# Designing a minibinder for sporulation initiation phosphotransferase F

The target is sporulation initiation phosphotransferase F from Burkholderiaceae.

Target sequence: MTKRVLIADDDDDALSCLANLLTGLGHQVAQASSGVQALDVARQFAPEVVILDLGMSPMDGLSAARALRALPEGPAMLLVALTGWGQPQHHAMTQEAGFDIHLVKPVSIDQLGFILSMTQP

Starting binder: MDLRELKNKVRRKMIVARFLFHQASKNGKISPEELEKQAKKLQKLLEKLNKNFDKEDVEDIEKKVKKLLRKVKKFIKKKKR

This is the structural model for those sequences.
């Protein structure tokens, strides 16, 4: 099933690689290189799933998630955090910011494919 | 919280629950039979949620989903032995 997926990462190579992978799975993919850009794209693209790398700057992924959740369409978005952080206290941070799912890198295509298969109402 | 927002919040919780049950099954914390049982419960709750326009009934559905989330989190924390 095709989903509208927004991915955000300030690493252009990682961003392109993930975008190609998800497009190859049959999804519509929009890209953002910052939290500010992710918000601008989300308003126009109306993503069903947003995948944010928490290493982004100048607006980190936690701040971006709070802003996305505050949008009128925000409650309907599934927010997924990608991070190298595996510690329990980092889960509390992502949950408080409004993320639904926290994935520790490296993330498998099977994990992302399963998540994207589940986002229907 | 209005009904639309509450329904969206409950849908997201259902998605999280399905993901966590799937992960628990892949890690050997629950059997494939238990996974199927919980997936069927979630599917029925989702169908009920989509057709429901009564806030009190949606709140009841949310309570059931929260119970499933607590259940799967307990399975994830269990040691296999």
């Amino acid at each position: 099933m095709t989903k509208r997926v927004l991915i955000a990462d300030d690493d252009d190579d990682a961003l392109s690689c993930l975008a190609n992978l998800l497009t190859g799975l049959g999804h519509q993919v929009a890209q953002a290189s910052s939290g500010v850009q992710a918000l601008d794209v989300a308003r126009q693209f109306a993503p069903e799933v947003v995948i944010l790398d928490l290493g982004m700057s100048p607006m980190d992924g936690l701040s971006a998630a709070r802003a996305l959740r505050a949008l009128p369409e925000g409650p309907a978005m599934l927010l997924v955090a990608l991070t190298g952080w595996g510690q329990p206290q980092h889960h509390a941070m992502t949950q408080e910011a409004g993320f639904d799912i926290h994935l520790v890198k490296p993330v498998s295509i099977d994990q992302l494919g399963f998540i994207l298969s589940m986002t229907q109402p | 919280m209005d009904l639309r927002e509450l329904k969206n919040k409950v849908r997201r919780k259902m998605i999280v629950a399905r993901f966590l049950f799937h992960q628990a099954s892949k890690n050997g914390k629950i059997s494939p039979e238990e996974l199927e049982k919980q997936a069927k419960k979630l599917q029925k709750l989702l169908e009920k949620l989509n057709k429901n326009f009564d806030k009190e009934d949606v709140e009841d559905i949310e309570k059931k989903v929260k119970k499933l989330l607590r259940k799967v989190k307990k399975f994830i924390k269990k040691k296999k032995r």

The structures and outcomes described here were computed with a structural model and have not been verified by experiment.

## V16A

With V16A, the modelled interface improved. Val16, on the binder's first helix, had rested against the target's Asp100, whereas alanine only grazed Asp100 and Ile101. Other binder residues gained contacts with the target: Arg12 reached Leu78, Phe19 met Gln111, and His22 formed a hydrogen bond to Asp110. The smaller side chain may have let the helix settle more snugly. This variant became the best design so far.

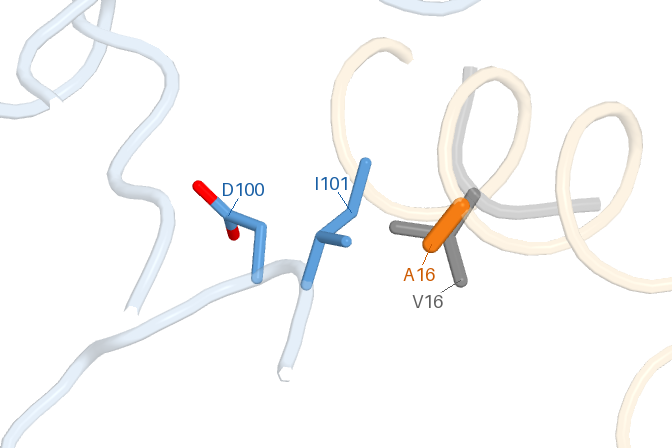
V16A beside the target's Asp100 and Ile101, with the old side chain in gray, the new one in orange and target residues in blue. The close-ups each come from a single predicted structure, whose polar contacts are dashed; only those that persist from model to model count as bonds in the text.

## D2S and R18A

D2S with R18A left predicted affinity essentially unchanged, and neither was kept. Position 2, in a binder loop, had no lasting contact with the target in either form. On the first helix, Arg18 had lain against the target's Phe114 and Met118, and alanine retained only Phe114. The long, charged side chain seemed dispensable in this pairing.

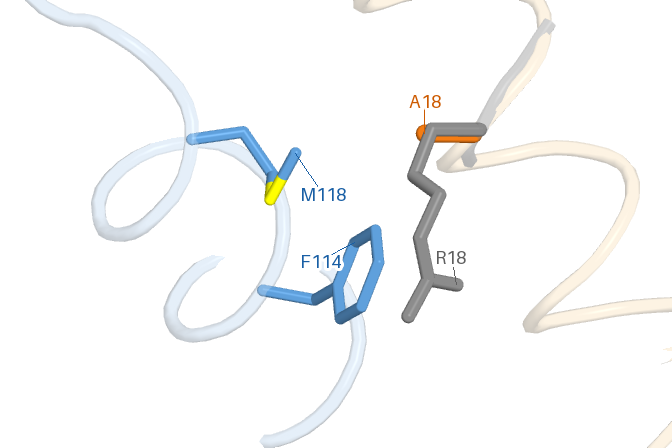
R18A with the target's Phe114 and Met118.

## R12N and A16V

The variant carrying R12N and A16V scored far below the best design so far, and the model could not place it reliably. The binder's Arg12 had formed a salt bridge with the target's Asp100, hydrogen-bonded to the Pro75 backbone, and leaned on Arg69 and Leu78. Asparagine is short and uncharged. Since the starting design had docked with Val16, losing arginine was the likelier cause.

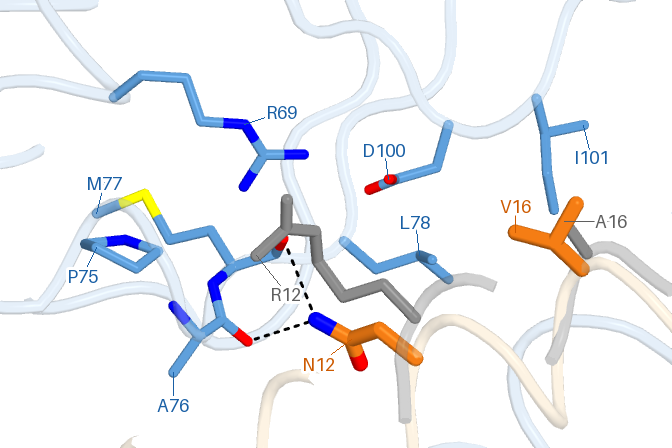
R12N and A16V near the target's Arg69, Pro75, Leu78, Asp100 and Ile101.

## R12Y and Q23L

Combining R12Y with Q23L gave a poorer predicted binder, which docked in a different orientation. Tyr12 gave up arginine's partners on the target and lay against His91, Ile101 and His102, hydrogen-bonding to the His102 backbone. Further along the first helix, Leu23 lost glutamine's faint contact with the target's Asp110 and Gln111. The new contacts apparently did not make up for the old arrangement.

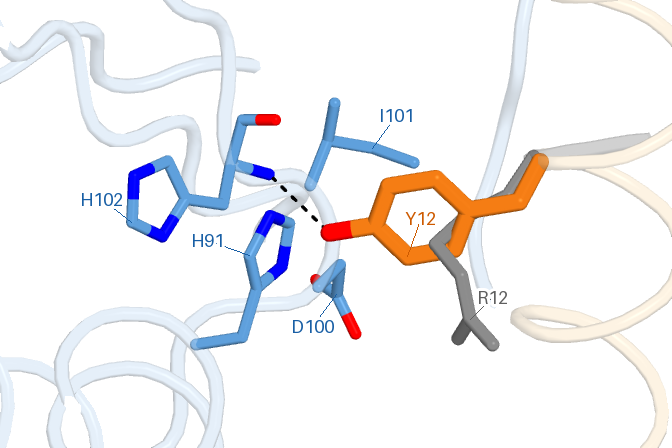
R12Y with the target's His91, Asp100, Ile101 and His102, the old binder overlaid on the new pose.

## L46E

L46E made little difference to the modelled interface and was not retained. Leu46, on the binder's second helix, had touched Pro121 at the very end of the target, while glutamate just brushed Gln120. This peripheral hydrophobic contact appeared to contribute little.

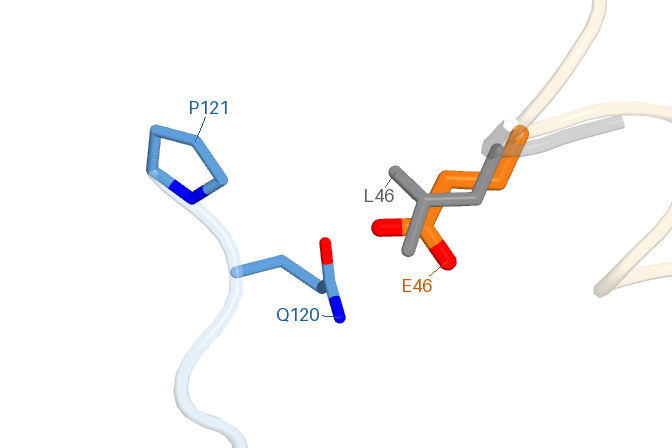
L46E near the target's Gln120 and Pro121.

## I15F and Q23K

Predicted affinity decreased sharply with I15F and Q23K, and no dependable binding mode emerged. The binder's Ile15 had nestled against the target's Leu78, Met118 and Thr119, where a rigid aromatic ring may have been too bulky. Lys23 also added a positive charge where glutamine had skimmed the target's Asp110 and Gln111, so the loss could not be assigned to one substitution.

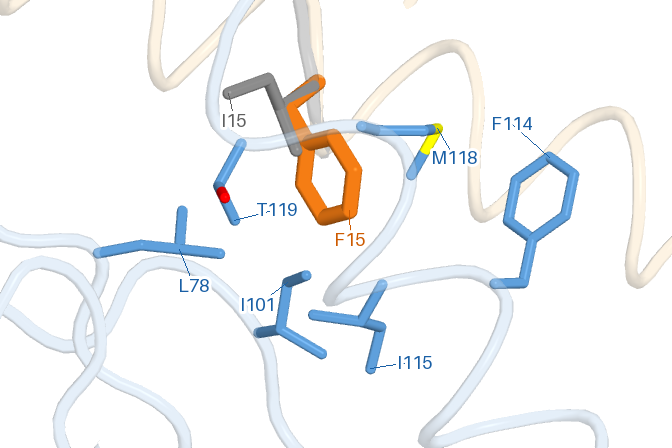
I15F among the target's Leu78, Met118 and Thr119, with the variant overlaid on the earlier design's pose.

## R18K and F19M

R18K and F19M together made a much poorer predicted binder, with no convincing placement on the target. The binder's Phe19 had occupied a largely hydrophobic patch formed by the target's Ile101, Leu103, Gln111, Phe114 and Ile115. Methionine is also hydrophobic but lacks the broad, flat ring. Because position 18 had earlier tolerated alanine, F19M was the stronger suspect.

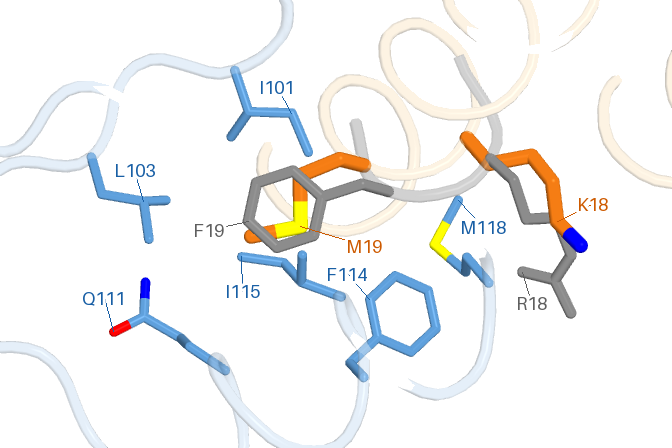
R18K and F19M facing the target's Ile101, Leu103, Phe114, Ile115 and Met118.

## N8K and F19W

The modelled interface deteriorated greatly under N8K and F19W. Trp19 kept phenylalanine's partners, while Lys8, on the same helix, held the target's Ala76 but lost Pro75. The binder's Met1, Lys9 and Arg12 now touched Pro75, and Glu5 no longer did. The binder's Ile15 also left the target's Thr119, and His22 lost its hydrogen bond to Asp110. Either the larger ring or the lysine could have nudged the helix out of place.

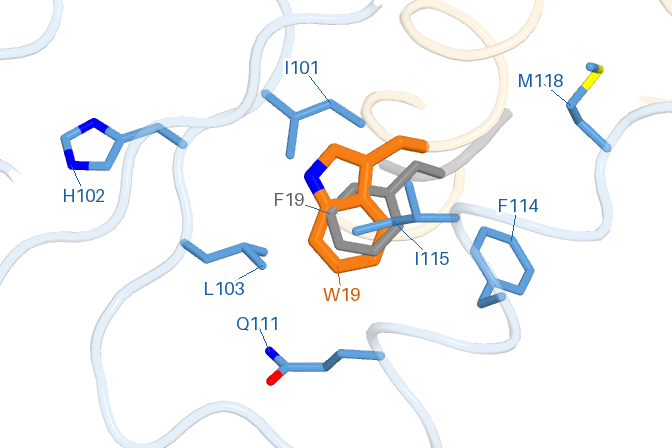
F19W against the target's Ile101, Leu103, Gln111, Phe114 and Ile115.

## H22V and L46R

A variant with H22V and L46R scored below the best design so far. Valine on the first helix still touched the target's Phe114 but could not reproduce histidine's hydrogen bond to Asp110. The binder's Arg18 also lost the target's Phe114, and Phe19 lost Gln111. New contacts, from Arg12 to the target's Pro75 and a hydrogen bond from Arg46 to its Pro121 backbone, apparently did not compensate.

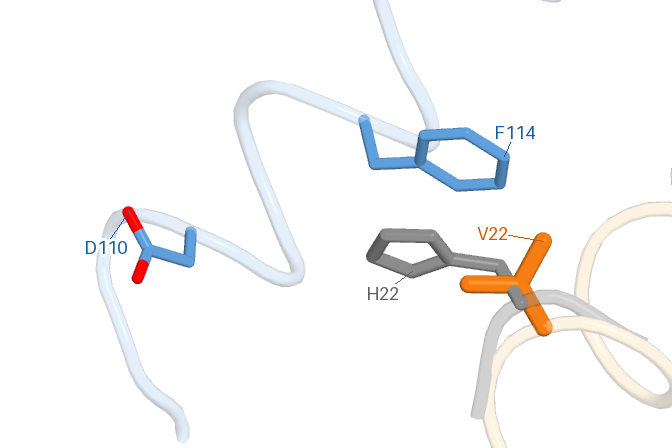
H22V beside the target's Asp110 and Phe114.

## R12L and K26M

R12L plus K26M caused a large decrease in predicted affinity and left the binder's position uncertain. Leucine could supply neither Arg12's salt bridge to the target's Asp100 nor its hydrogen bond to the Pro75 backbone. Methionine removed the charge of Lys26, a first-helix residue lying against the target's Asp110. Both substitutions took a positive group away from an aspartate, and either may have mattered.

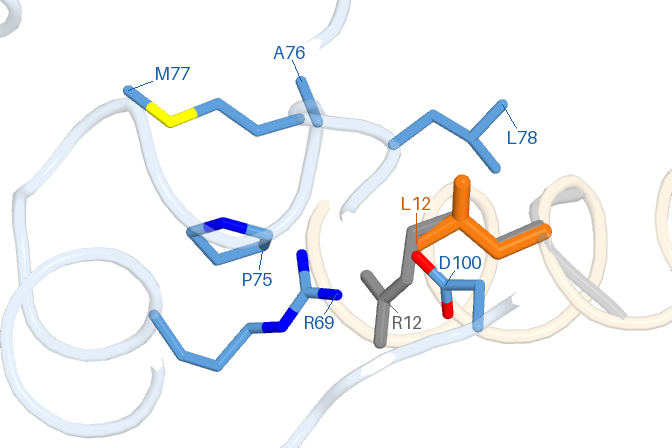
R12L near the target's Arg69, Pro75, Leu78 and Asp100, with the variant overlaid on the earlier design's pose.

## F19Y and Q23R

With F19Y and Q23R, the design was a poorer predicted binder. Tyr19 stayed on the hydrophobic patch and hydrogen-bonded to the target's Gln111, while Arg23 found no lasting partner. Around them, the binder's Arg12 traded the target's Leu78 for contact with Pro75, Arg18 left Phe114, and His22 lost its bond to Asp110. Accommodating the hydroxyl may have disturbed these neighbours, though Q23R could also have contributed.

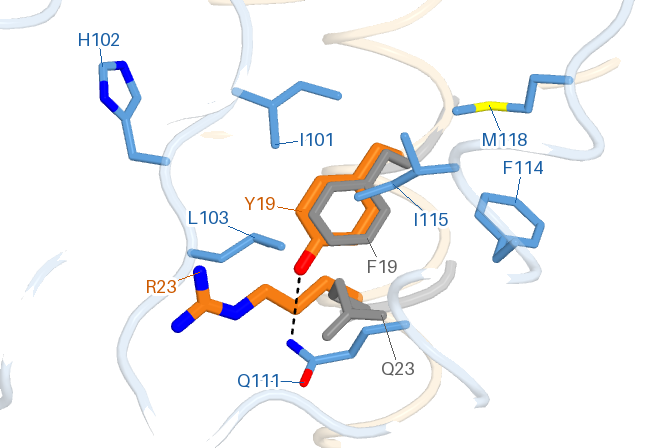
F19Y and Q23R with the target's Ile101, Leu103, Gln111, Phe114 and Ile115.

## R18S and K26M

R18S with K26M scored well below the best design so far, a large drop. Ser18 hardly reached the target's Phe114 and Met118, and Met26 only grazed its Asp110. The earlier tolerance of Ala18 pointed toward the lost lysine charge. However, serine is more polar than alanine and less favorable in a helix, so it may have shared responsibility.

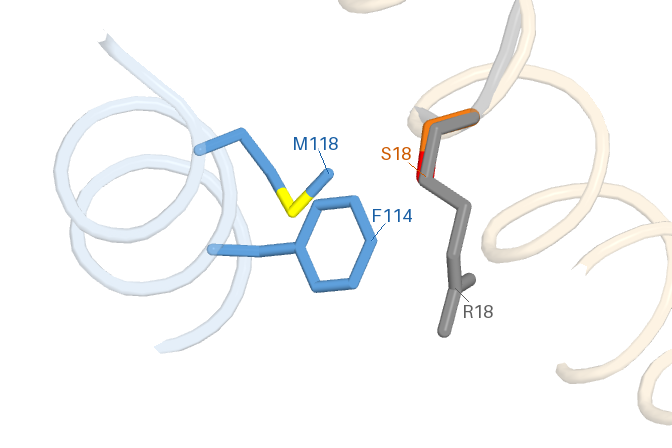
R18S beside the target's Phe114 and Met118.

## E5N and N8H

Predicted affinity increased with E5N and N8H, and both were carried forward. These positions lie early in the binder's first helix. Asn5 touched the target's Pro75 as glutamate had, and His8 kept asparagine's contacts with Pro75 and Ala76. The unchanged partners did not explain the gain, although histidine's ring may have offered proline a better surface.

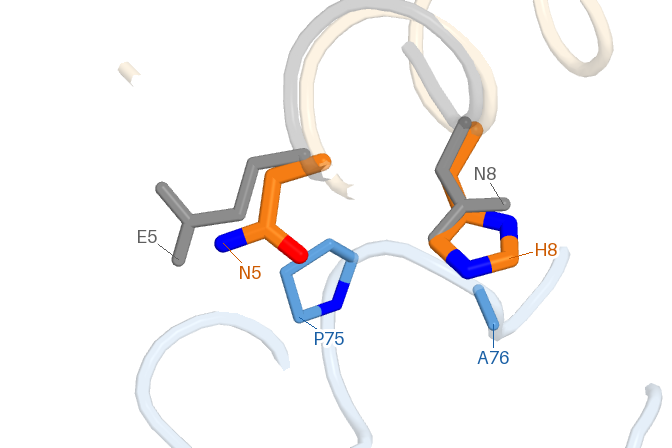
E5N and N8H against the target's Pro75 and Ala76.

## R12K

R12K alone produced a much poorer predicted binder, for which the model found no reliable pose. Lysine preserved the positive charge but lacked arginine's flat guanidinium group, which can donate hydrogen bonds in several directions. That geometry probably let Arg12 engage the target's Asp100 and Pro75 backbone together, despite the like charge of its nearby Arg69.

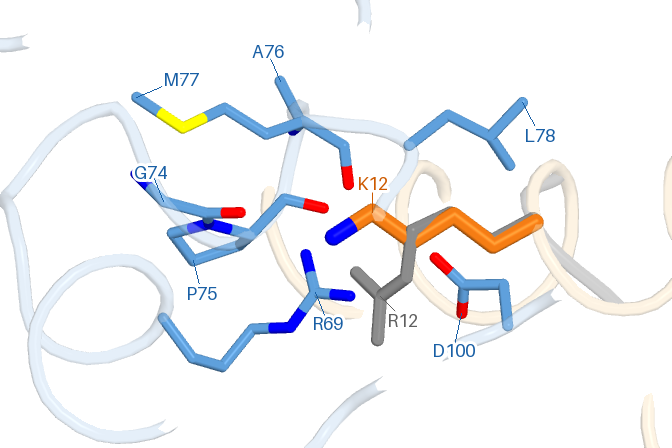
R12K near the target's Arg69, Pro75, Leu78 and Asp100, with the variant overlaid on the earlier design's pose.

## R12M and I15V

Under R12M and I15V, the modelled interface deteriorated severely, leaving no trustworthy docking. Methionine offered a long side chain without the charge that had paired with the target's Asp100. Valine shortened the side chain that had met the target's Leu78 and Met118. Given the lysine result, losing Arg12 could have been enough, so this variant said little about Val15.

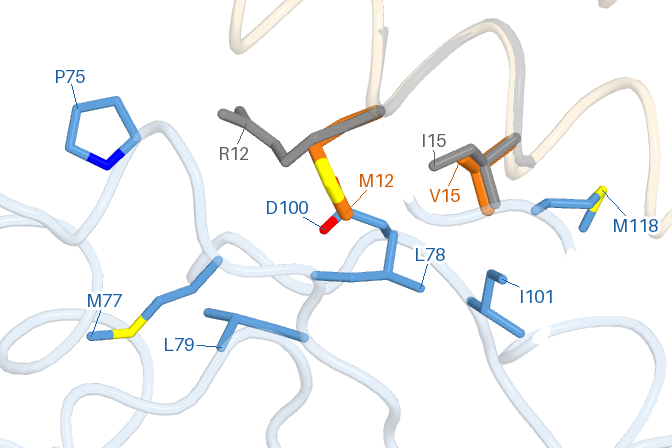
R12M and I15V near the target's Pro75, Leu78, Asp100 and Met118, with the variant overlaid on the earlier design's pose.

## I15A and F19I

The pairing of I15A and F19I scored far below the best design so far and could not be positioned with confidence. Ile15 had covered the target's Leu78 and Met118, and Phe19 the adjoining patch around Ile101, Leu103 and Phe114. Shrinking both, one helical turn apart, probably left too little hydrophobic bulk to fill this surface.

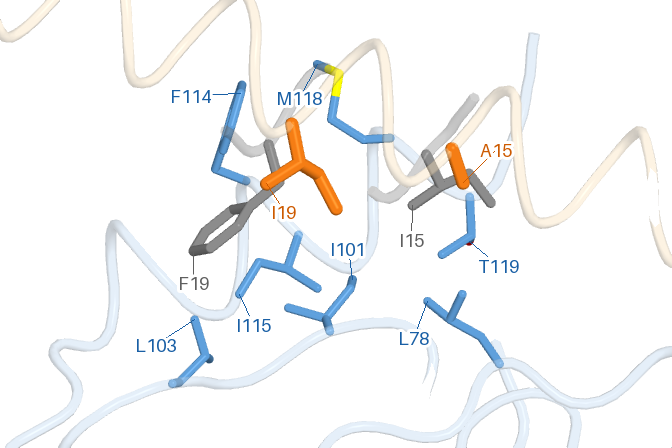
I15A and F19I over the target's Leu78, Ile101, Leu103, Phe114 and Met118.

## N5K and A16L

N5K and A16L decreased predicted affinity. Lys5 still touched the target's Pro75, and Leu16, like alanine, only skimmed its Asp100 and Ile101, so the contacts offered no clear explanation. The result fitted the earlier preference for a small residue at position 16, without isolating it.

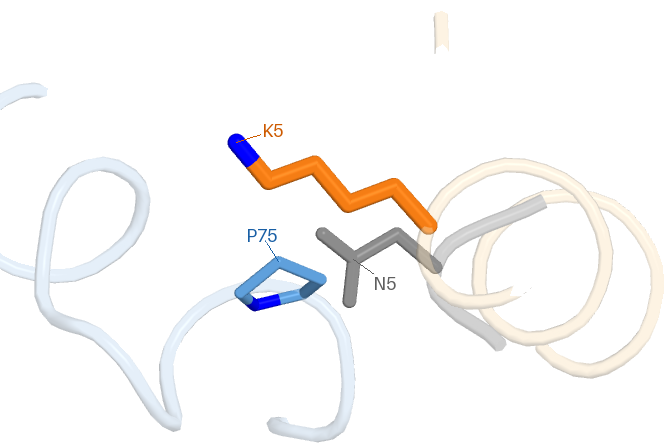
N5K beside the target's Pro75.

## Q23E and L46K

Q23E with L46K yielded a better predicted binder, and both substitutions were kept. Gln23 had only brushed the target's Gln111, but glutamate settled against it and formed a hydrogen bond, despite the like charge of the target's nearby Asp110. Lys46 lost leucine's faint contact with the target's Gln120. The new hydrogen bond was the more plausible source of the gain, although Q23E was not tested alone.

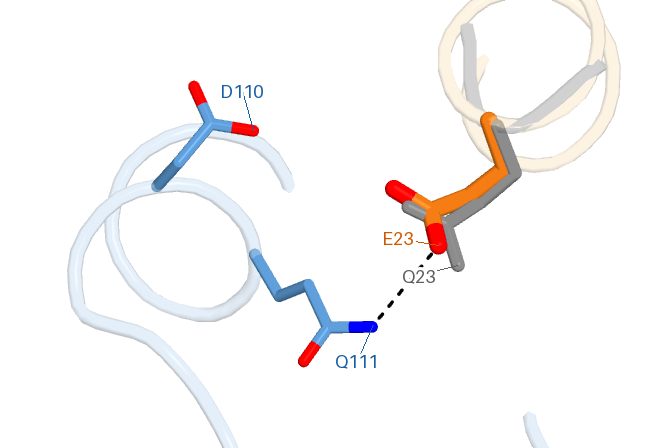
Q23E with the target's Asp110 and Gln111.

## K73R

K73R scored about level with the best design so far and was not adopted. On the binder's third helix, lysine and arginine each made only glancing contact with the target's Gln95, probably too little for their differences to matter.

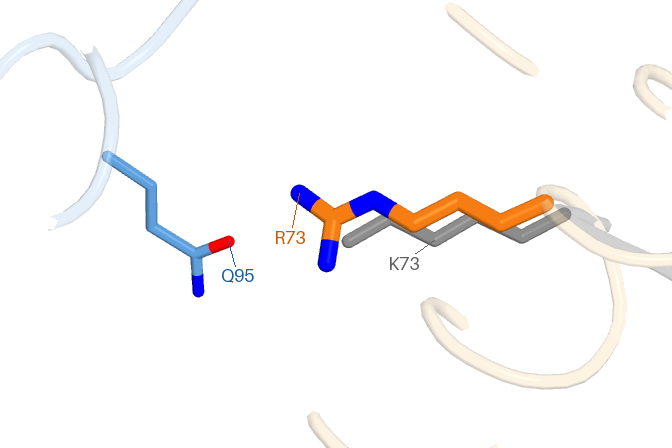
K73R near the target's Gln95.

## The final design

The best design overall carried E5N, N8H, V16A, Q23E and L46K. It was a far better predicted binder than the starting design, and its interface was modelled with confidence.

Final binder: MDLRNLKHKVRRKMIAARFLFHEASKNGKISPEELEKQAKKLQKLKEKLNKNFDKEDVEDIEKKVKKLLRKVKKFIKKKKR

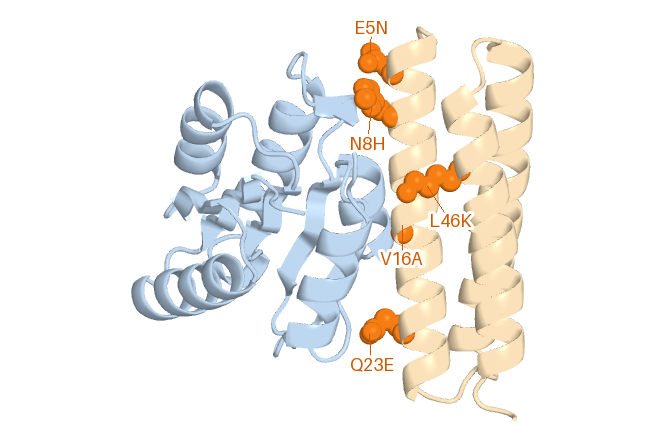
The final complex, with the target in pale blue, the binder in pale orange and side chains that differ from the start as orange spheres.

## What this target wants from a binder

The predictions favor an interface carried by the binder's first helix. The clearest requirement is arginine at position 12, linking the target's Asp100 and Pro75 backbone. Every variant that replaced it fared worse, even with lysine.

Next come the binder's Ile15, against the target's Leu78, Met118 and Thr119, and Phe19, on the patch around Ile101, Leu103, Phe114 and Ile115. Variants with larger or smaller side chains here all scored lower, although each carried another substitution. Between them, position 16 appears to suit a small residue such as alanine.

At one end of the helix, the predictions favor Asn5 and His8 together against the target's Pro75 and Ala76. At the other they favor polar side chains: His22 hydrogen-bonding to the target's Asp110, Glu23 hydrogen-bonding to its Gln111, and Lys26, which formed a salt bridge with Asp110 in the final design.

Binder positions 2, 46 and 73 look more permissive, and position 18 tolerated alanine. The changes to avoid, on these predictions, are replacing Arg12, resizing Ile15 or Phe19, adding bulk at position 16, and putting hydrophobic residues in place of those facing the target's Asp110 and Gln111.